The target was a pentapeptide repeat-containing protein from Cyanophyceae.

Target sequence: MSVVSSFFSSSGWILAAASMMVVGCSNTPTSSNATDAIAQAQAGECLDCDLPGADLAGQNLKAAKLNRSDLSNAKLAGTDLSNALMDSVDLQNADLSNANLTQTALTSANLTGANLKGADLSGAYLRAANLSGTDFTDANLTGANLVSTNLEEAVLDGATLEGAILPAGFVAP

Starting binder: SSVEKKANLFARLFPEVAQSAQIAIEEGNIEAAEKWLDELADIIEDWEKFIPEGFNPEEKEMIKGRFEELLKAYEEKKAAQ

Here is the predicted structure of the unmutated complex.
């Protein structure tokens, strides 16, 4: 317990007893069933979940842990995903229009063909995301980290990029 | 503040990626372990570039220490194969 306690006491990492982080929780999510996966996402933790085409529009998923999940073609319009952890998620062709993605971790996410029109991505961490055909029309990317992305392959009409960290060699179309 | 929000994001993200790296190392999945370690290195690099040196220096050193432990475990596992 002392190692686990010292691990949590020195950071923003909040109380998770070692038993709550036990592999059993990781092993018991059996959610290839879409209904179970949607319920897990709504409860705030759905790691490696199968959520293709899931209807989560307008949901409150603030600070949710969705790392490595399949959200391809998901309906996420107007969803609150602020502060979520979405490392390595598949959001290919997802509808994220008007979503709140402020301070969201989207490291290595697949955003190919995703609709992010009017989304708020201020301060989002998008390092190494795939942005091929991503629609950021009127999106807020203020202060976002876009290092190692293919941002030039995205639609940026009306997007705000003030303070964003841009990929090397980015040239505004 | 913008600095505080960036540091908070890294503090929330790093342990999740570190756990993925640890699991991959314990399973002997070298390719997955390398992927997660590369991502942890990127987080540390961005922390060093965009978070002022005096902001939460103890947390930064703990994260770097955790990464070094994972690298050692990875190297030992890789050498055993």
């Amino acid at each position: 317990m002392s190692v686990v306690s010292s691990f949590f006491s020195s950071s923003g990492w909040i109380l998770a007893a070692a038993s709550m982080m036990v592999v059993g929780c990781s092993n018991t999510p059996t959610s290839s069933n879409a209904t179970d996966a949607i319920a897990q996402a709504q409860a705030g933790e759905c790691l490696d979940c199968d959520l293709p085409g899931a209807d989560l529009a307008g949901q409150n998923l603030k600070a949710a842990k969705l790392n490595r999940s399949d959200l391809s073609n998901a309906k996420l319009a107007g969803t609150d995903l602020s502060n979520a952890l979405m490392d390595s998620v598949d959001l290919q062709n997802a509808d994220l229009s008007n979503a709140n993605l402020t301070q969201t971790a989207l490291t290595s996410a697949n955003l190919t063909g995703a609709n992010l029109k009017g989304a708020d991505l201020s301060g989002a961490y998008l390092r190494a995301a795939n942005l091929s055909g991503t629609d950021f029309t009127d999106a807020n990317l203020t202060g976002a980290n876009l290092v190692s992305t293919n941002l030039e392959e995205a639609v940026l009409d009306g997007a705000t990029l003030e303070g964003a960290i841009l990929p090397a060699g980015f040239v505004a179309p | 503040s913008s600095v505080e929000k960036k540091a908070n994001l890294f503090a929330r993200l790093f342990p999740e990626v570190a756990q993925s790296a640890q699991i991959a190392i314990e399973e002997g999945n070298i390719e997955a372990a390398e992927k997660w370690l590369d991502e942890l290195a990127d987080i540390i690099e961005d922390w060093e570039k965009f978070i002022p040196e005096g902001f939460n220096p103890e947390e930064k050193e703990m994260i770097k220490g955790r990464f070094e432990e994972l690298l050692k475990a990875y190297e030992e596992k890789k050498a055993a194969q």

Every structure and binding outcome here is a prediction from a modeled interface, and none was measured.

## Variant 1

We began with three binder mutations in helix 1: Phe10Asn, Leu13Ile and Glu16Pro. Phe10 and Leu13 had rested on target Tyr125, Leu13 also on Ala105, and Glu16 had formed a salt bridge with target Lys65.

This set was worth a look, because it severely impaired predicted binding. No reliable pose emerged. Proline may have disrupted the helix, though the other mutations could have contributed.

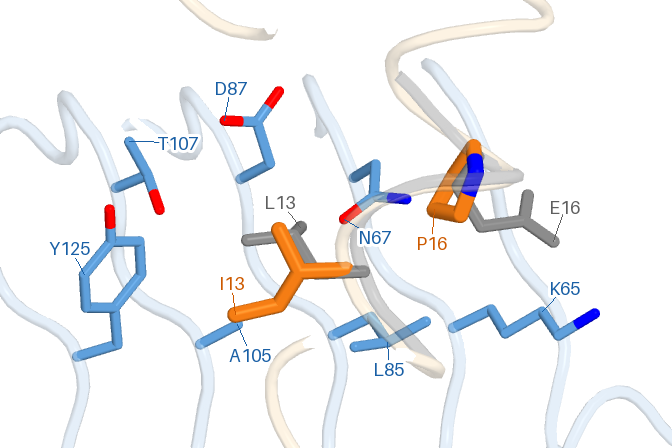
Leu13Ile and Glu16Pro, laid onto the parent's pose near target Lys65 and Tyr125, with old side chains gray, new ones orange and target residues blue. In every panel, a dashed line is a polar contact in that particular model; only those that persist from model to model count as bonds in the text.

## Variant 2

Next came Ser2Met, Lys6Thr, Trp36Arg and Glu39Asp. Ser2 had no stable contact and Lys6 grazed target Gln103. In helix 2, Trp36 lay against target Arg68, and Glu39 against target Thr107, near the like-charged Asp87.

The model returned improved binding, so this became the parent. Asp39 hydrogen-bonded to target Ser108, and its shorter side chain may have eased repulsion from Asp87, which binder Leu13 now touched. Met2 and Thr6 made only glancing contacts, while Arg36 sat beside target Arg68 despite their shared charge. No single mutation could take the credit.

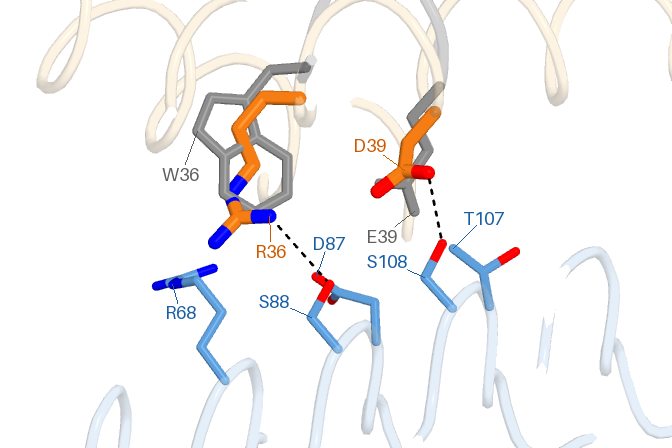
Glu39Asp and Trp36Arg, with target Arg68, Asp87, Thr107 and Ser108.

## Variant 3

Here we had Arg12Ser and Val17Ala. Arg12 had hydrogen-bonded to the backbone of target Asn83 and leaned on Leu85, while Val17 brushed target Asp87.

Once both were in the sequence, predicted affinity was far lower. The binder docked differently, with Ser12 just reaching target Asp87 and Thr107 and Ala17 out of contact. Shrinking both side chains probably removed too much support from helix 1.

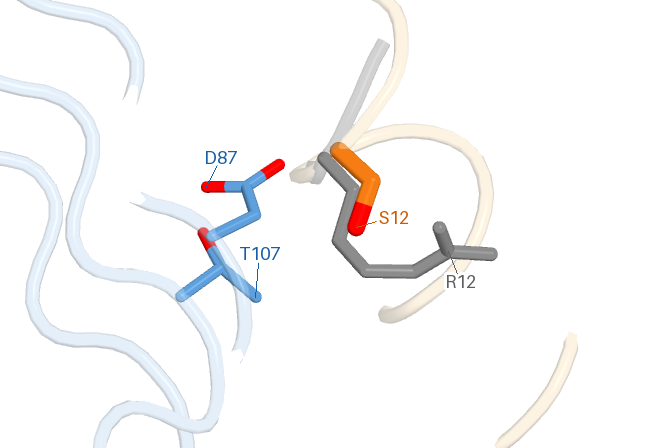
Arg12Ser near target Asp87 and Thr107, with the parent laid onto the new pose.

## Variant 4

This variant combined Arg12His, Asp42Glu, Asp46Tyr and Phe50Val. Arg12 had held target Asn83 and Leu85. Asp42 and Asp46 both formed salt bridges with target Arg127, Asp46 also hydrogen-bonded to target Tyr125 and Asn145, and Phe50 covered target Ile165.

Against the parent, modeled binding gave a large advantage to the parent. In a different pose, His12 bonded to target Asp87, Glu42 and Tyr46 met the target's N-terminal segment, and Val50 lost contact. Dismantling the polar network around Asp46 was a plausible cause.

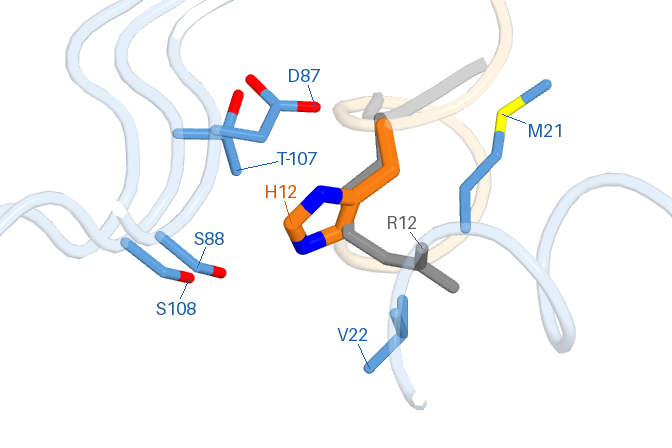
Arg12His near target Val22, Asp87 and Thr107, with the parent laid onto the new pose.

## Variant 5

Asp42Gly and Phe50Tyr changed two helix 2 residues, the first paired with target Arg127 and the second resting on target Ile165.

The variant showed better predicted binding and became the parent. Tyr50 kept an aromatic ring on Ile165, while Gly42 gave up the salt bridge. Binder Glu45 and Asp46 still engaged Arg127, so a third acid may have been unnecessary. The contacts did not explain the gain itself.

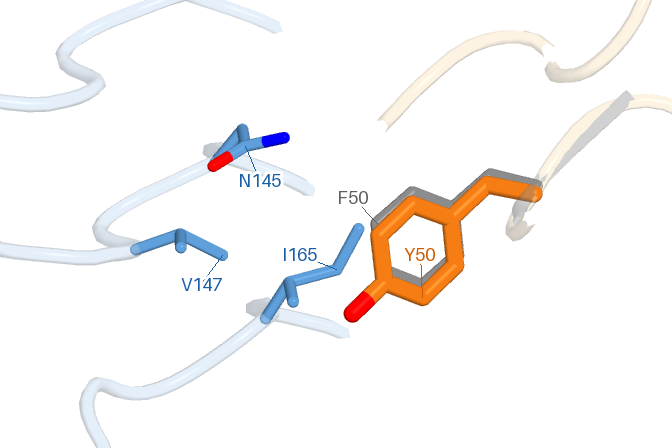
Phe50Tyr near target Asn145, Val147 and Ile165, with the parent laid onto the new pose.

## Variant 6

Then came Gln19Ser, Gln22Ser, Glu26Tyr and Asp39Leu. Only Asp39 had steadily contacted the target, at Thr107 and Ser108.

The combination deserved a look, because it hardly moved predicted binding, and the parent stayed. Leu39 kept Thr107 but lost the hydrogen bond to Ser108. Binder Ser19 bonded to the backbone of target Trp13, and binder Arg36 paired with target Asp87, perhaps offsetting that and other lost contacts.

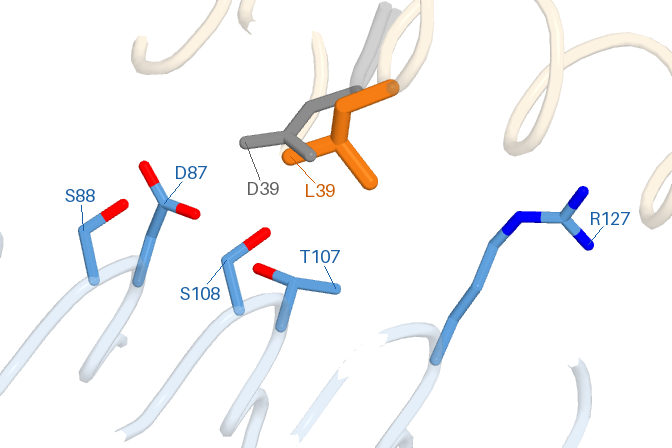
Asp39Leu, with target Asp87, Thr107 and Ser108.

## Variant 7

Pro15Asn, Glu16Arg and Tyr50Asn arrived together. Pro15 had no stable contact, Glu16 engaged target Lys65 and Leu85, and Tyr50 lay on target Ile165.

The model output was badly impaired binding, and it found no trustworthy pose. A positive charge facing Lys65 could have been repulsive, and a small polar asparagine was probably poor cover for Ile165.

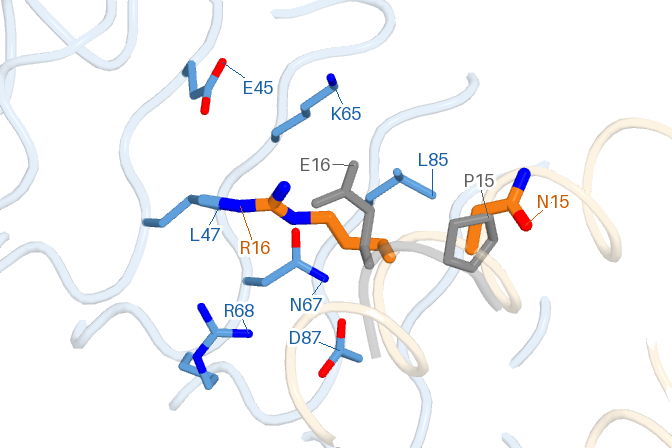
Glu16Arg and Pro15Asn, with target Lys65, Asn67, Arg68 and Leu85.

## Variant 8

The mutations here were Ile23Ser, Gly42Met and Glu45Trp. Ile23 had no lasting target contact, Gly42 skimmed target Tyr125 and Arg127, and Glu45 formed a salt bridge with Arg127.

With these in place, expected affinity was much lower. Met42 pressed against Arg127 and Trp45 scarcely reached it. Nonpolar bulk likely made a poor substitute for charge pairing, although Ser23 might also have loosened the binder's own fold.

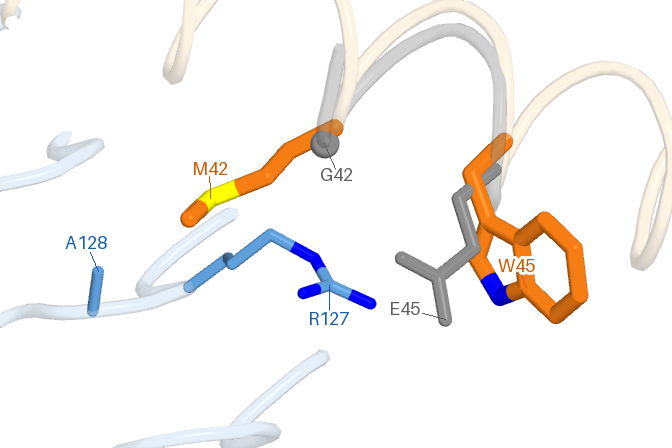
Gly42Met and Glu45Trp, with target Arg127 and Ala128.

## Variant 9

Gln19Val and Ala73Met altered helices 1 and 3, at positions without stable target contacts.

Variant versus parent was a tie in predicted binding, so the parent stayed. Neither new residue engaged the target, which probably explained the small effect, even though binder Leu9 slipped off target Gln103.

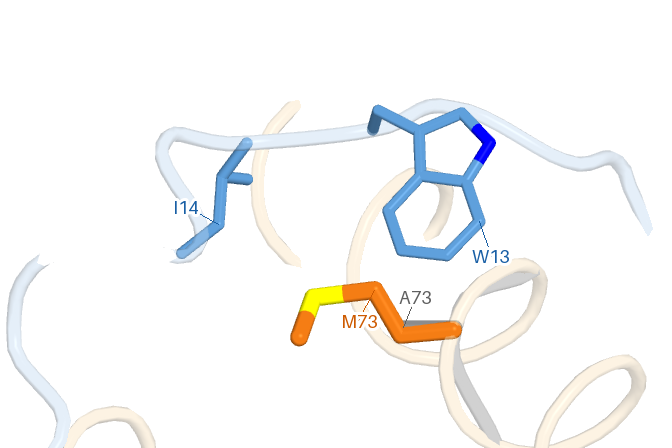
Ala73Met with target Trp13 and Ile14, the parent laid onto the new pose.

## Variant 10

Glu16Lys and Asp46Glu involved both main helices. Glu16 had paired with target Lys65, and Asp46 with target Arg127, Tyr125 and Asn145.

This variant showed far poorer modeled binding. The binder settled into another pose, with Lys16 against target Met21 and Leu85, and Glu46 without a stable partner. Charge reversal beside Lys65 was one suspect. The other was glutamate's extra carbon, which might have misplaced the acid within its hydrogen-bond network.

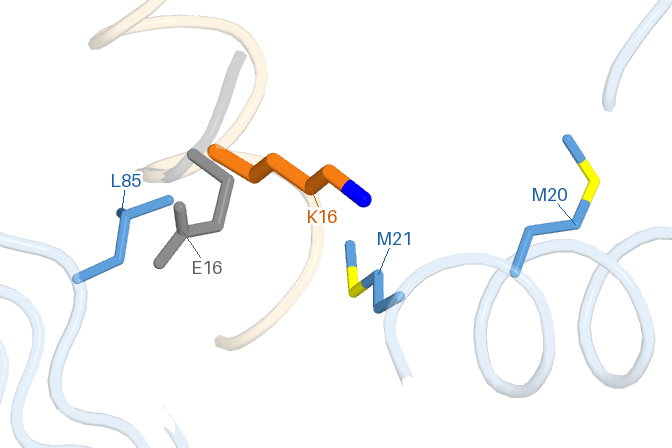
Glu16Lys near target Met20, Met21 and Leu85, with the parent laid onto the new pose.

## Variant 11

Glu16Thr and Arg36Ala replaced the binder's partners for target Lys65 and Arg68, respectively.

The pair merited attention, because it impaired predicted binding. Thr16 hydrogen-bonded to target Asn67 and Asp87, Ala36 lost contact, and binder Ser20 bonded to Arg68. The new bonds apparently did not repay the loss of the salt bridge and the long side chain at 36.

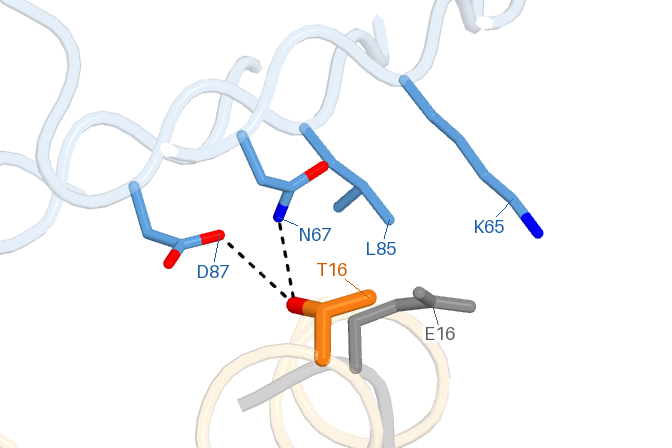
Glu16Thr, with target Lys65, Asn67, Leu85 and Asp87.

## Variant 12

Next were Ala11Ser, Val17Ile and Trp47Ile. Val17 had only brushed target Asp87, and the other two had no stable target contact.

The model reported improved binding, making this the parent. Ile17 now rested against Asp87. As the pose adjusted, binder Met2 met target Gly123, Leu9 moved from target Gln103 and Tyr125 to Ala105, and Arg12 added a bond to the backbone of target Ala63. Isoleucine's extra carbon may have tightened the fit, but Ser11 and Ile47 could have acted indirectly.

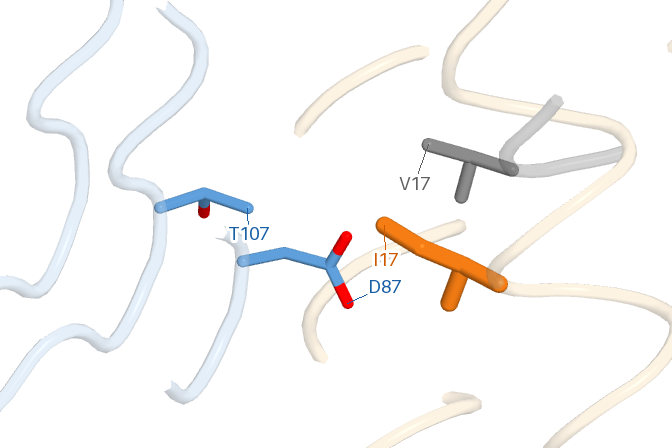
Val17Ile, with target Asp87 and Thr107.

## Variant 13

Ile43Phe and Lys64Tyr introduced two aromatic rings. Ile43 had lain against target Tyr125, and Lys64 had grazed target Phe8.

Once they were in, predicted affinity was lower. Phe43 still met Tyr125, Tyr64 made no stable contact, and binder Glu16 drew back from target Lys65. The larger residue at 43 may have nudged the helices, though the contacts gave no clear cause.

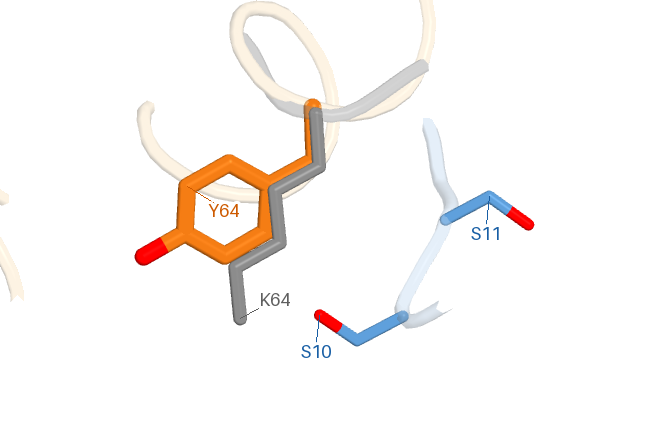
Lys64Tyr with target Ser10 and Ser11, the parent laid onto the new pose.

## Variant 14

Phe10Ile and Leu13Ala trimmed two hydrophobic residues. Both had touched target Tyr125, and Leu13 also reached target Leu85, Asp87 and Ala105.

In modeled binding, variant and parent came out about level, and the parent remained. Both new residues made only faint contacts. Binder Leu9 picked up target Gln103 and Thr104, and the backbone of binder Gly42 bonded to target Arg127, so a small repositioning may have compensated.

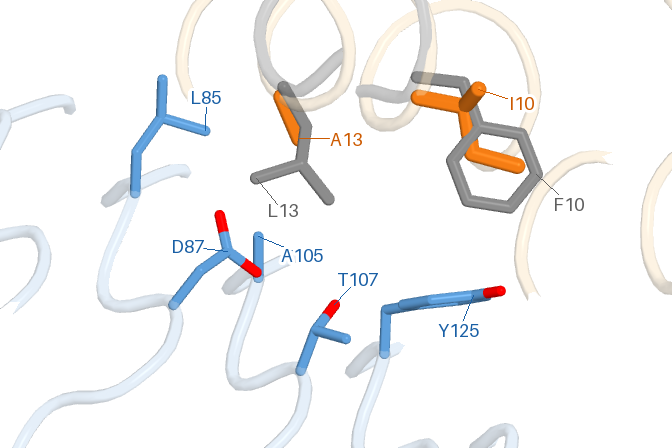
Leu13Ala and Phe10Ile, with target Leu85, Asp87, Ala105 and Tyr125.

## Variant 15

Arg12His returned, now with Glu68Val. Arg12 had bonded to the backbones of target Ala63 and Asn83 and leaned on Leu85. Binder Glu68 had skimmed target Phe8.

The variant showed essentially unchanged predicted binding and was not carried forward. His12 kept Leu85 without either hydrogen bond, and Val68 made no stable contact. Those bonds thus seemed dispensable here, hinting that variant 4 had suffered from its helix 2 mutations.

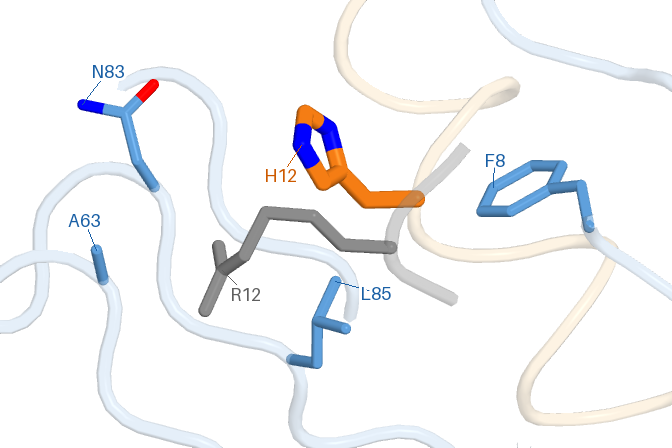
Arg12His, with target Ala63, Asn83 and Leu85.

## Variant 16

Arg12Phe and Ile17Ala changed the residue spanning target Ala63, Asn83 and Leu85, and the one resting on target Asp87.

They were worth examining, because they weakened predicted binding. Phe12 hardly reached Leu85, Ala17 lost contact, and binder Leu9 and Leu13 each gave up a target contact. As in variant 3, positions 12 and 17 both loosened their hold, and either could have been responsible.

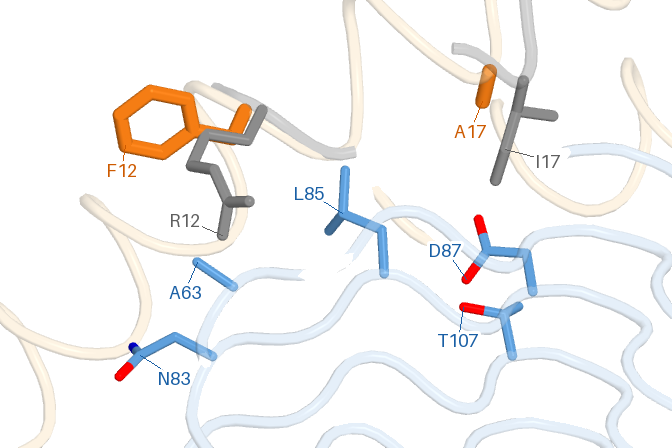
Arg12Phe and Ile17Ala, with target Asn83, Leu85 and Asp87.

## Variant 17

This variant carried Leu9Tyr, Arg12Gln and Glu61Val. Leu9 had sat on target Ala105, Arg12 had engaged target Ala63, Asn83 and Leu85, and Glu61 had no stable contact.

The model's verdict was greatly impaired binding. Tyr9 spread across target residues 103 to 105 and Tyr125, adding backbone hydrogen bonds, yet Gln12 only brushed Leu85, and binder Met2, Lys5 and Leu13 lost contacts. The bulky ring may have displaced helix 1, making new contacts at its neighbors' expense.

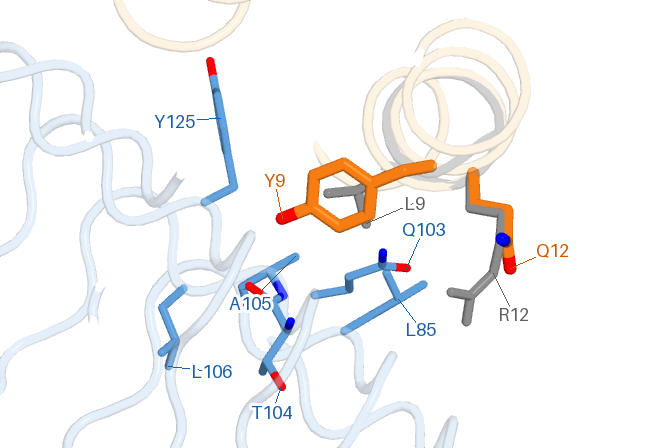
Leu9Tyr and Arg12Gln near target Leu85, Ala105 and Tyr125, with the parent laid onto the new pose.

## Variant 18

Pro15Val, Glu16Ala, Glu61Lys and Glu68Asp came as a group. Glu16 had paired with target Lys65, Glu68 had grazed target Phe8, and the others had no stable contacts.

With all four in the sequence, expected affinity was about the same, and the parent stayed. Ala16 lightly touched target Asn67, Arg68 and Leu85, Val15 brushed target Trp13, and the other two made no stable contact. The salt bridge to Lys65 therefore appeared optional in this setting.

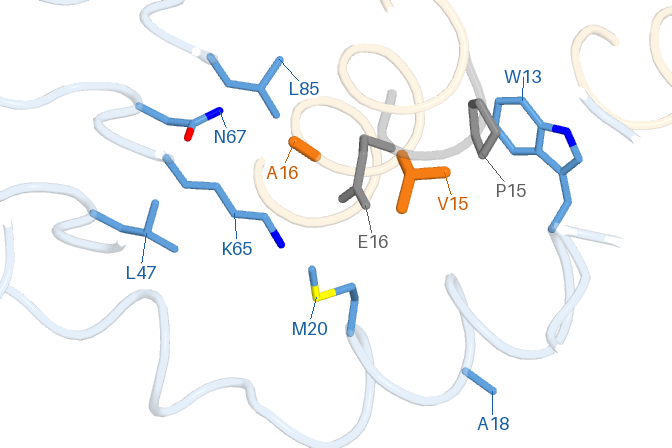
Glu16Ala and Pro15Val, with target Trp13, Lys65, Asn67 and Leu85.

## What the predictions favored

The best design was variant 12, with a confidently modeled interface and far better predicted binding than the start. It carried Ser2Met, Lys6Thr, Ala11Ser, Val17Ile, Trp36Arg, Glu39Asp, Asp42Gly, Trp47Ile and Phe50Tyr.

Final binder: SMVEKTANLFSRLFPEIAQSAQIAIEEGNIEAAEKRLDDLAGIIEDIEKYIPEGFNPEEKEMIKGRFEELLKAYEEKKAAQ

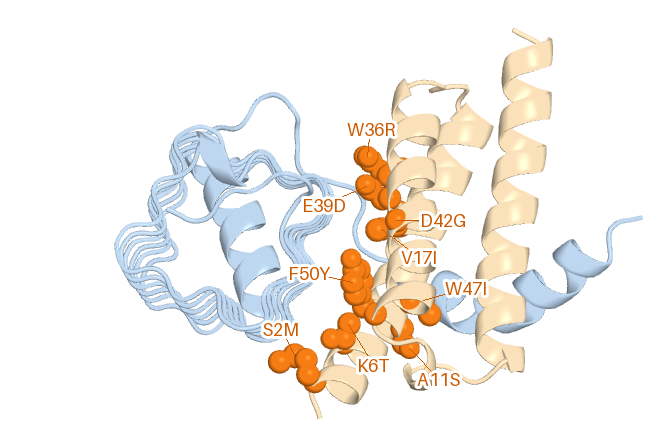
The final complex, with the target pale blue, the binder pale orange and side chains that differ from the start as orange spheres.

Because mutations always came in groups, the preferences at single positions remained inferences.

On binder helix 2, the predictions favored acids at 45 and 46 facing target Arg127, especially Asp46, which also bonded to target Tyr125 and Asn145. They favored an aromatic residue at 50 over target Ile165, and isoleucine at 43 against Tyr125. Glycine sufficed at 42, aspartate or leucine suited 39, and a long side chain at 36 appeared useful beside target Arg68.

On helix 1, they favored moderate hydrophobic bulk: Leu9 on target Ala105 and Ile17 on target Asp87. Phe10 and Leu13 covered target Tyr125 but tolerated trimming to isoleucine and alanine. Position 12 did best with arginine or histidine resting on target Leu85, and position 16 with glutamate or alanine near target Lys65.

The mutations to avoid, judging by the variants with poorer predicted binding, were proline or a positive charge at 16, tyrosine at 9, loss of contact at both 12 and 17, small residues at 50, and replacement of the acids at 45 or 46.